# Side-chain swaps in a minibinder against a Micrococcales cupin

The target is a cupin domain-containing protein from Micrococcales, possibly a single domain of it.

Target sequence: MNIEPVLPTTKNPPERFAGDVWLDPIAMPHEEGQTMVVATVRFAPGARTAWHSHEYGQYLRVTQGIGRFGTRDGKIIEVHPGQTLYTPPGEEHWHAAAPGCFMEHIAMLQNGEDPSTLQRARHPRLRPRREGHGSP

The binder is a helical miniprotein of 66 residues.

Starting design: RTYFERVMATEDPIGLFVVLNSFIVRVADGRPPTPEKLDRLMKVMERHKDDFPPPLERLKELLAAQ

Predicted complex (target, then binder):
Amino acid sequence: MNIEPVLPTTKNPPERFAGDVWLDPIAMPHEEGQTMVVATVRFAPGARTAWHSHEYGQYLRVTQGIGRFGTRDGKIIEVHPGQTLYTPPGEEHWHAAAPGCFMEHIAMLQNGEDPSTLQRARHPRLRPRREGHGSP
Amino acid sequence: RTYFERVMATEDPIGLFVVLNSFIVRVADGRPPTPEKLDRLMKVMERHKDDFPPPLERLKELLAAQ
């Protein structure tokens, strides 16, 4: 057993995020066949993800600030530090910092056999369907 | 098809983030990926180098120290 190395921060490519978002790896696959991925994701005020889904679902634990998370049916859930949001397999959603707030969450998921599940969200508009959630 | 092969074919940015960091961990732990897999990743990363400067730089540094 070993202490996991400190991995470098990645600033998101604009295609998957609007505004400034940083990904800090926590746990990545070491061996062929391992699928667990854990990362901290940090959102500047007004930042958000593209629409996306995960083949095996995802757990999102907010650790700092205030998060907003939306689904295609217009539902928006506000999540506070210490709360964990579950996104079911195949449910399209977005993540954002609440208006005027930063936000940090841990993302915990299994990588699927098909990374195109992570590509289902096209370059969406910066504004969600109903409200400008995570929008300045 | 393995996760690595799908990521190399699709060039999905989240997939590249995962593969880069997995390779960093393996090289740092003395268990590098095969030369073939390293070459394939580096060729793909030429098209994405502006999106992943810190992890790509770290992987290059570790490989140069071998």

The site combines nonpolar strand residues of the target (L23, P25, V37, A39, L109) with loops rich in proline and charged residues, spanning roughly E4 to R16, M28 to E31 and N111 to P115. All structures and binding outcomes here are computed predictions, not measurements. Each candidate is built on the working design, the best so far, and its swaps are retained only if it does better.

## 1. S22->K, D51->E, P55->F

Binder S22 hydrogen-bonds to the backbone of target P29, while binder D51 and P55 rest on target P13 and P8, respectively. With all three swapped, the predicted outcome for binding is a steep decline. The candidate cannot be placed reliably on the target, so contacts offer no explanation.

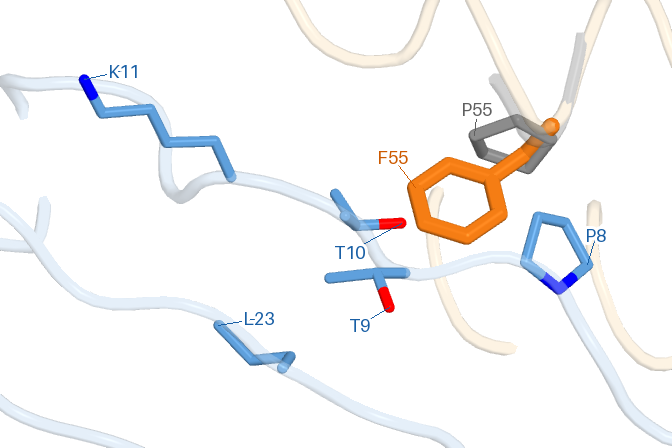
P55->F, overlaid on the earlier pose near target P8, T9 and T10, with the old side chain gray, the new one orange and target residues blue. Only one of the repeated predictions is pictured each time, with dashes for its possible hydrogen bonds; the description keeps to bonds found in a majority of the models.

## 2. R26->M

R26, in binder helix 2, lies against target H30. The R26->M candidate is predicted to outperform the starting sequence and becomes the working design. Methionine touches target H30 and E31, and binder D29 gains a hydrogen bond to that histidine. A flexible, uncharged side chain may fit this loop more comfortably.

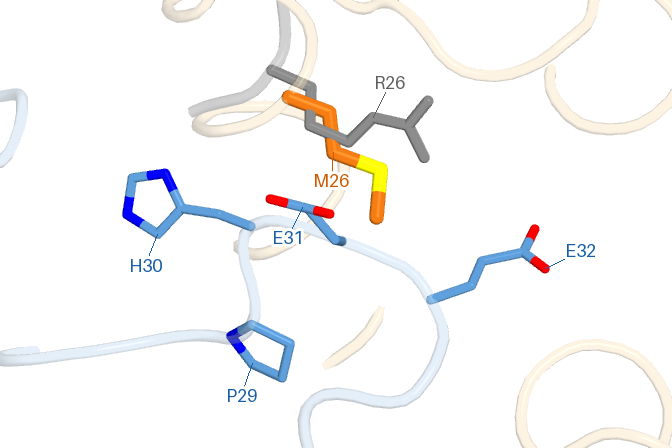
R26->M beside target P29, H30, E31 and E32.

## 3. I14->F, M26->F, F52->L

In binder helix 2, I14 contacts target F17 and L118, and M26 contacts target H30 and E31; binder loop residue F52 meets target T10 and P13. The expected effect on affinity is strongly detrimental. The new F14 reaches target L109, but F26 keeps only target H30 and L52 only target T10. Binder S22 also loses its hydrogen bond, suggesting a loosened interface, though no single swap can be blamed.

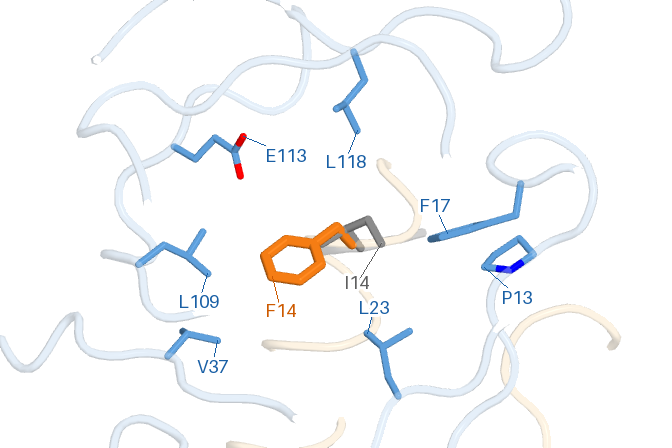
I14->F among target F17, L109 and L118.

## 4. R6->N, P13->A, D51->I

R6, in binder helix 1, bonds to the backbone of target E113 and forms a salt bridge with target D114. Binder P13 touches target P13, and binder D51 grazes target T10 and K11. The model suggests that these swaps leave affinity far lower. Neither N6 nor A13 holds a stable contact, and I51 only brushes target F102. The shorter side chains plausibly fall short of their former partners.

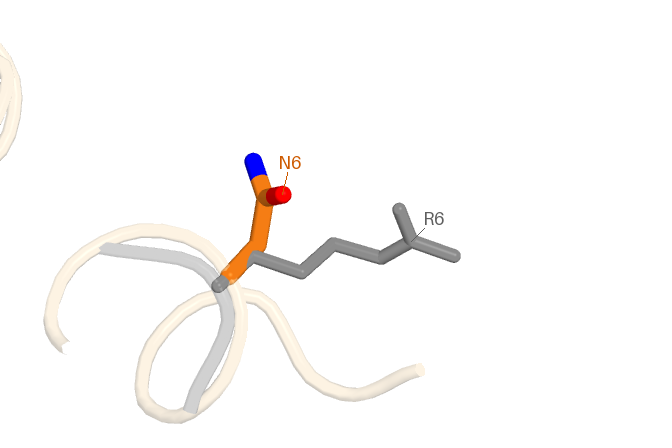
R6->N, with the old binder overlaid on the new pose and no target residue near enough to draw.

## 5. F17->L, S22->G, R31->A

Binder F17 covers target T10, L23, P25 and M28, while binder S22 bonds to target P29 and binder R31 pairs with target E31. Once these swaps are in the sequence, affinity is expected to be lower. L17 retains only target T10, and both the serine's hydrogen bond and the arginine's salt bridge disappear. Reduced nonpolar coverage, lost polar contacts and glycine's flexibility within a helix could all contribute.

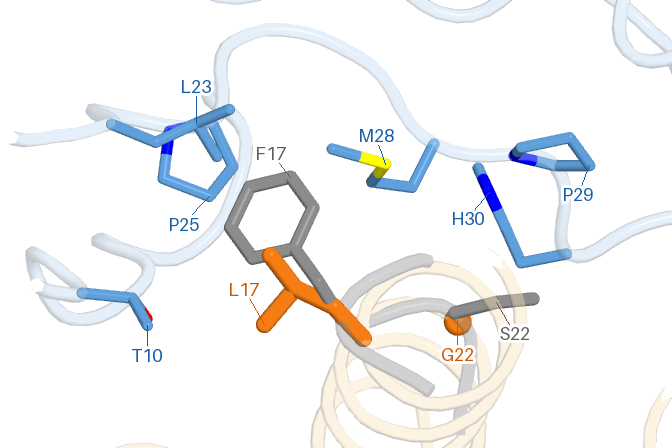
F17->L and S22->G near target T10, L23, P25, M28 and P29.

## 6. R1->S, V18->W, P55->V

Binder R1 has no stable partner, whereas binder V18 and P55 touch target V37 and P8, respectively. The three swaps bring essentially no change in predicted binding. W18 extends to target M28, V38 and A39, and V55 keeps target P8. The added packing may be offset by binder R6 losing its hydrogen bond and salt bridge.

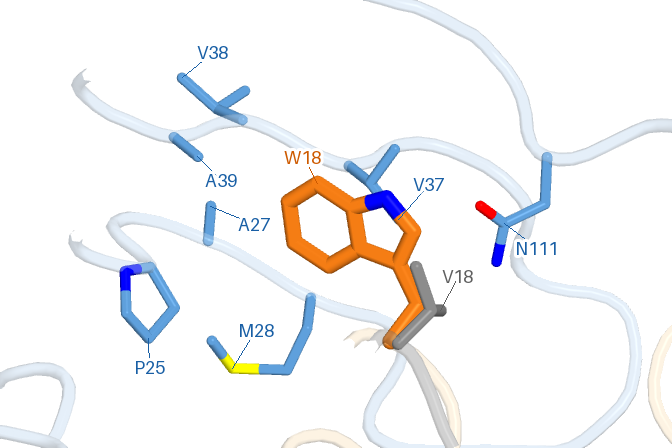
V18->W beside target M28, V37, V38 and A39.

## 7. F17->W

Binder F17, in helix 2, occupies the patch formed by target T10, L23, P25 and M28. In the model, the tryptophan candidate performs on par with the working design. The indole preserves that packing, reaches target A39 and hydrogen-bonds to target T10. Binder N21, V25 and D29 lose some packing, which may cancel the gain.

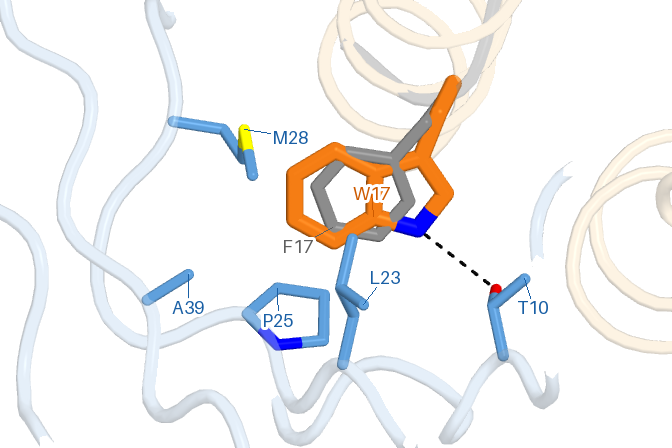
F17->W with target T10, L23, P25, M28 and A39.

## 8. I14->F

Binder I14, early in helix 2, sits against target F17 and L118. No appreciable effect on affinity is expected from this swap alone. Phenylalanine contacts target L109 instead, and binder R6 loses its packing against target P115. One nonpolar arrangement apparently replaces another of similar value.

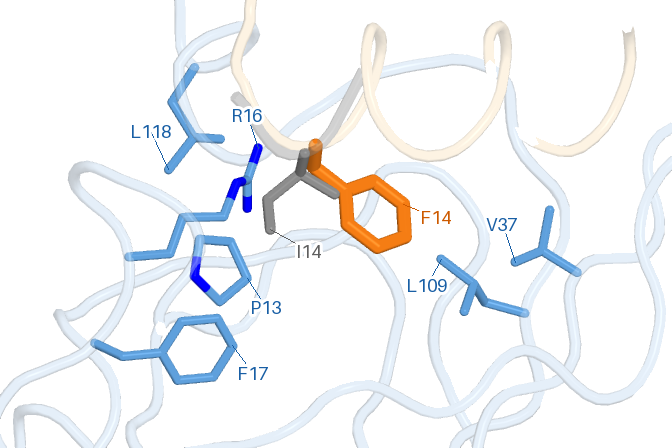
I14->F near target R16, F17, L109 and L118.

## 9. T10->R, K37->N, R58->I

Binder T10 grazes target Q119, binder K37 in helix 3 pairs with target E32, and binder R58 skims target V6 and P8. The model suggests that these swaps reduce affinity. R10 forms a salt bridge with target D114 and I58 meets target P8, but N37 has no lasting partner and binder R6 loses its backbone hydrogen bond. The new charge pair seemingly fails to repay these losses.

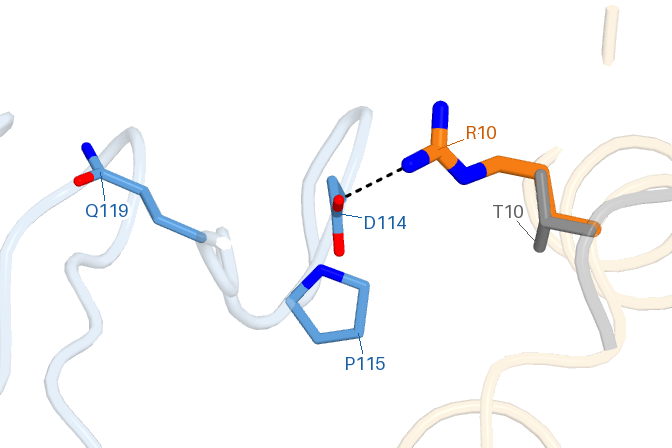
T10->R beside target D114, P115 and Q119.

## 10. N21->D, D51->E, P54->Y

Binder N21 rests on target P25 and M28, binder D51 lies at the fringe of target T10 and K11, and binder P54 touches target P8. With these swaps in place, predicted affinity is much lower. No dependable bound structure emerges. Burying a charge at position 21 could be costly, but that swap is not tested alone.

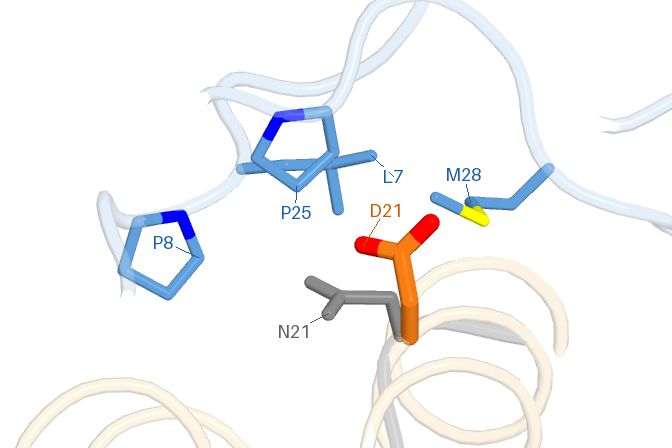
N21->D, overlaid on the earlier pose near target L7, P8, P25 and M28.

## 11. Y3->F

Y3, in binder helix 1, contacts target N111 and P115. The swap removes its hydroxyl, and the computed outcome for binding is little change. F3 keeps target N111 and loses P115, suggesting that neither the hydroxyl nor the lost contact matters much.

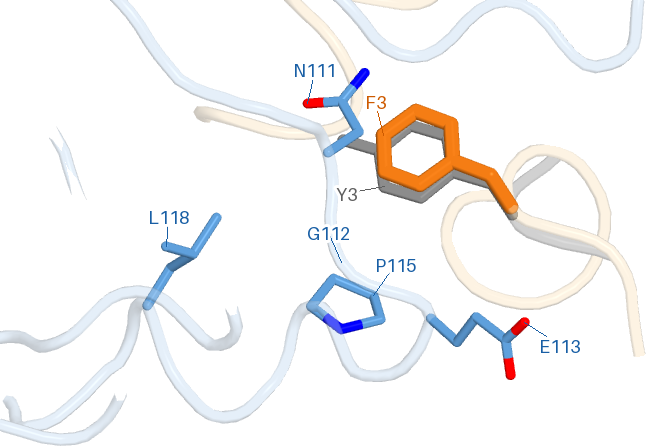
Y3->F near target N111, G112 and P115.

## 12. D51->Q

Binder loop residue D51 makes only glancing contact with target T10 and K11. The glutamine candidate is predicted to bind about as well as the working design. Q51 additionally brushes target P13 and E15 but remains peripheral, which probably explains why removing the charge matters little.

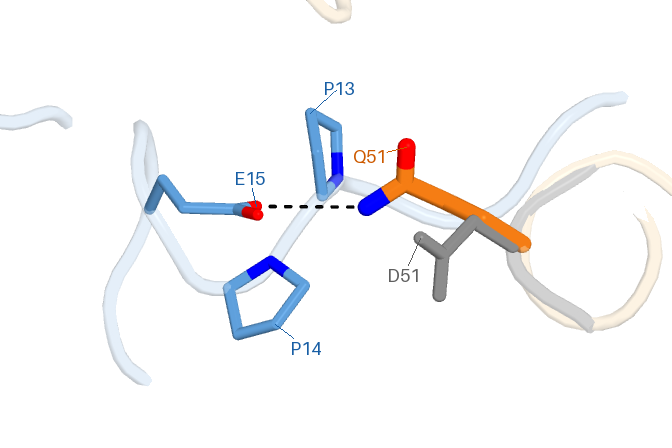
D51->Q beside target P13, P14 and E15.

## 13. R1->K

R1, at the binder's amino terminus, makes no persistent target contact. The expected effect of lysine on affinity is negligible. It preserves the positive charge and likewise finds no partner, consistent with a position outside the interface.

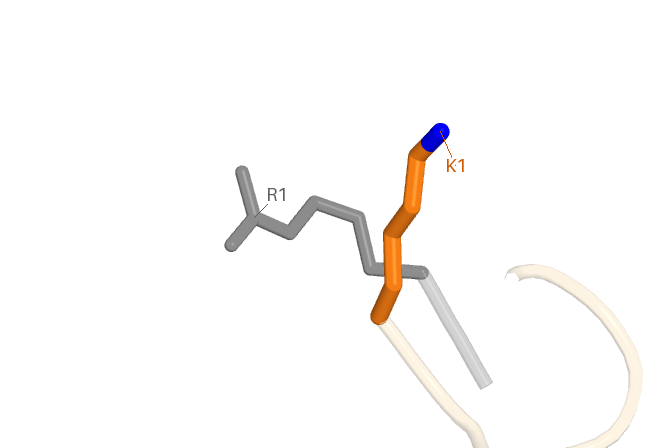
R1->K, with no target residue close enough to draw.

## 14. F17->Y

This swap adds a hydroxyl to binder F17, whose ring lies on target T10, L23, P25 and M28. The model suggests that it leaves affinity lower than before. Y17 loses target P25, and binder R6 and I14 also shed contacts. Since tryptophan is tolerated here, the likely difficulty is a polar tip on a largely nonpolar patch, rather than size alone.

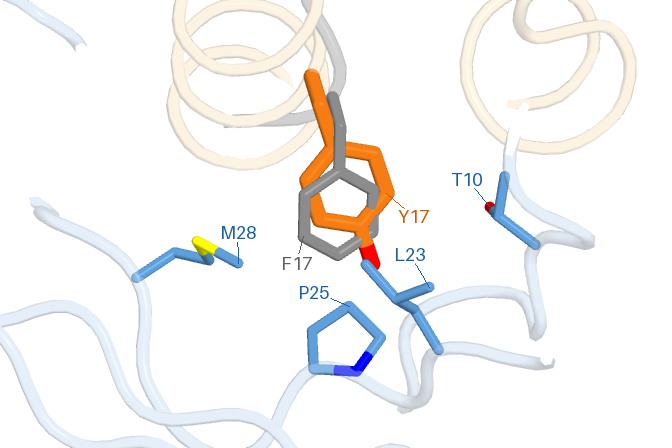
F17->Y against target T10, L23, P25 and M28.

## 15. F17->W, D29->Q, F52->Y

Binder F17 covers the patch around target L23, binder D29 hydrogen-bonds to target H30, and binder F52 touches target T10 and P13. Once these swaps are made, predicted affinity is higher, and all three join M26 in the working design.

W17 again bonds to target T10 and reaches target A39. Q29 bonds to target E4, binder R31 takes up hydrogen bonding with target H30, and Y52 lies on target P13 and P14. Because F17->W alone is neutral, the gain probably depends on one or both accompanying swaps, perhaps together with the tryptophan.

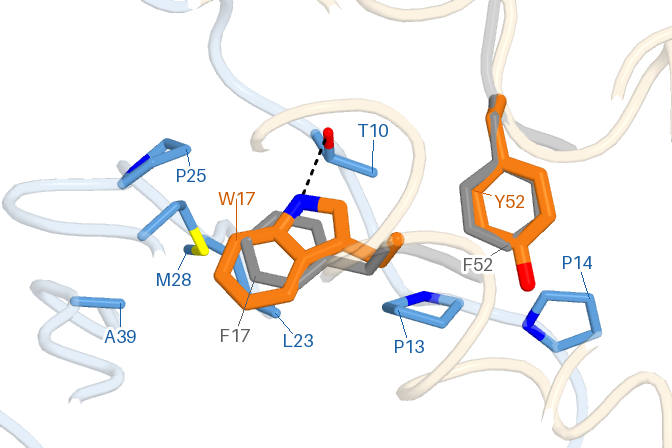
F17->W and F52->Y among target T10, P13, P14, L23 and A39.

## 16. V25->F

V25, in binder helix 2, nestles among target P5, L7 and H30. It is swapped for phenylalanine, and the predicted outcome is a large decline in binding. F25 keeps those partners and adds target E4 and M28, so its contacts alone do not explain the result. The ring may crowd a space suited to valine.

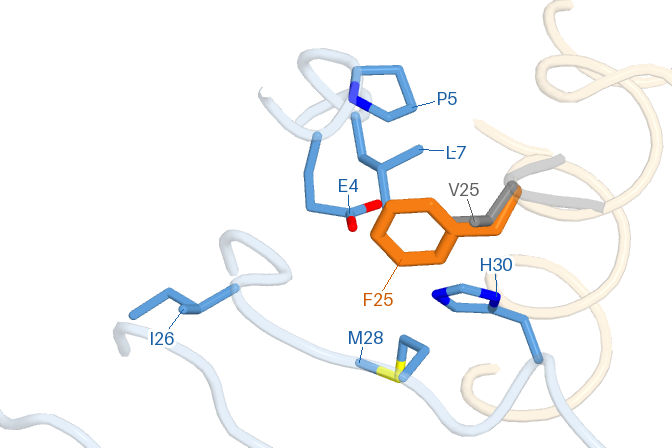
V25->F among target E4, P5, L7, M28 and H30.

## 17. I14->F

In the current working design, binder I14 touches target P13 and R16. The I14->F candidate performs better in the model, and the swap is retained. F14 keeps target R16 and gains L109, while giving up target P13. The same swap is neutral in candidate 8, where the ring contacts L109 alone, so the swaps from candidate 15 may position it more favorably.

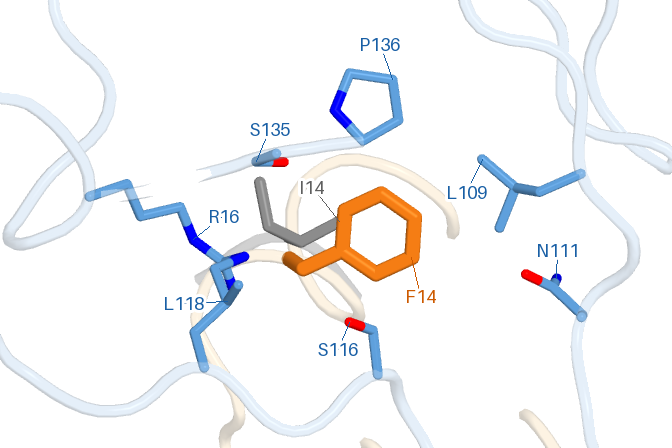
I14->F near target R16, L109 and N111.

## What the predictions favor

Candidate 17 is the best overall. It carries I14->F, F17->W, R26->M, D29->Q and F52->Y, and its predicted binding is far better than that of the starting design.

Final design: RTYFERVMATEDPFGLWVVLNSFIVMVAQGRPPTPEKLDRLMKVMERHKDDYPPPLERLKELLAAQ

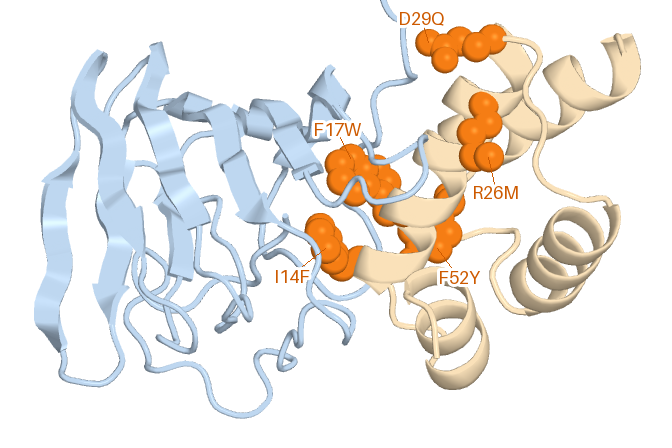
The final complex, with the target pale blue, the binder pale orange and side chains that differ from the start as orange spheres.

The predictions favor an interface carried by binder helix 2. Its early turns present aromatic side chains, with F14 against target R16 and L109, and W17 covering target L23, P25 and M28 while bonding to target T10. Neither swap helps alone in the earlier working design, so a neutral swap can merit retesting as its surroundings change. Farther along, the favored binder has uncharged N21 and S22, compact V25 and flexible M26, followed by polar Q29 and R31 to engage target E4, H30 and E31. On the flanks, binder R6 reaches the backbone of target E113 and binder Y52 rests on target P14.

Binder positions 1, 3 and 51 tolerate the single swaps tried, and position 18 appears to accept extra bulk. The predictions argue against tyrosine at 17 and phenylalanine at 25. Less certainly, because the evidence comes from combined swaps, they also discourage shortening binder residues 6, 17, 31 or 37 and placing a charge at 21 or 22.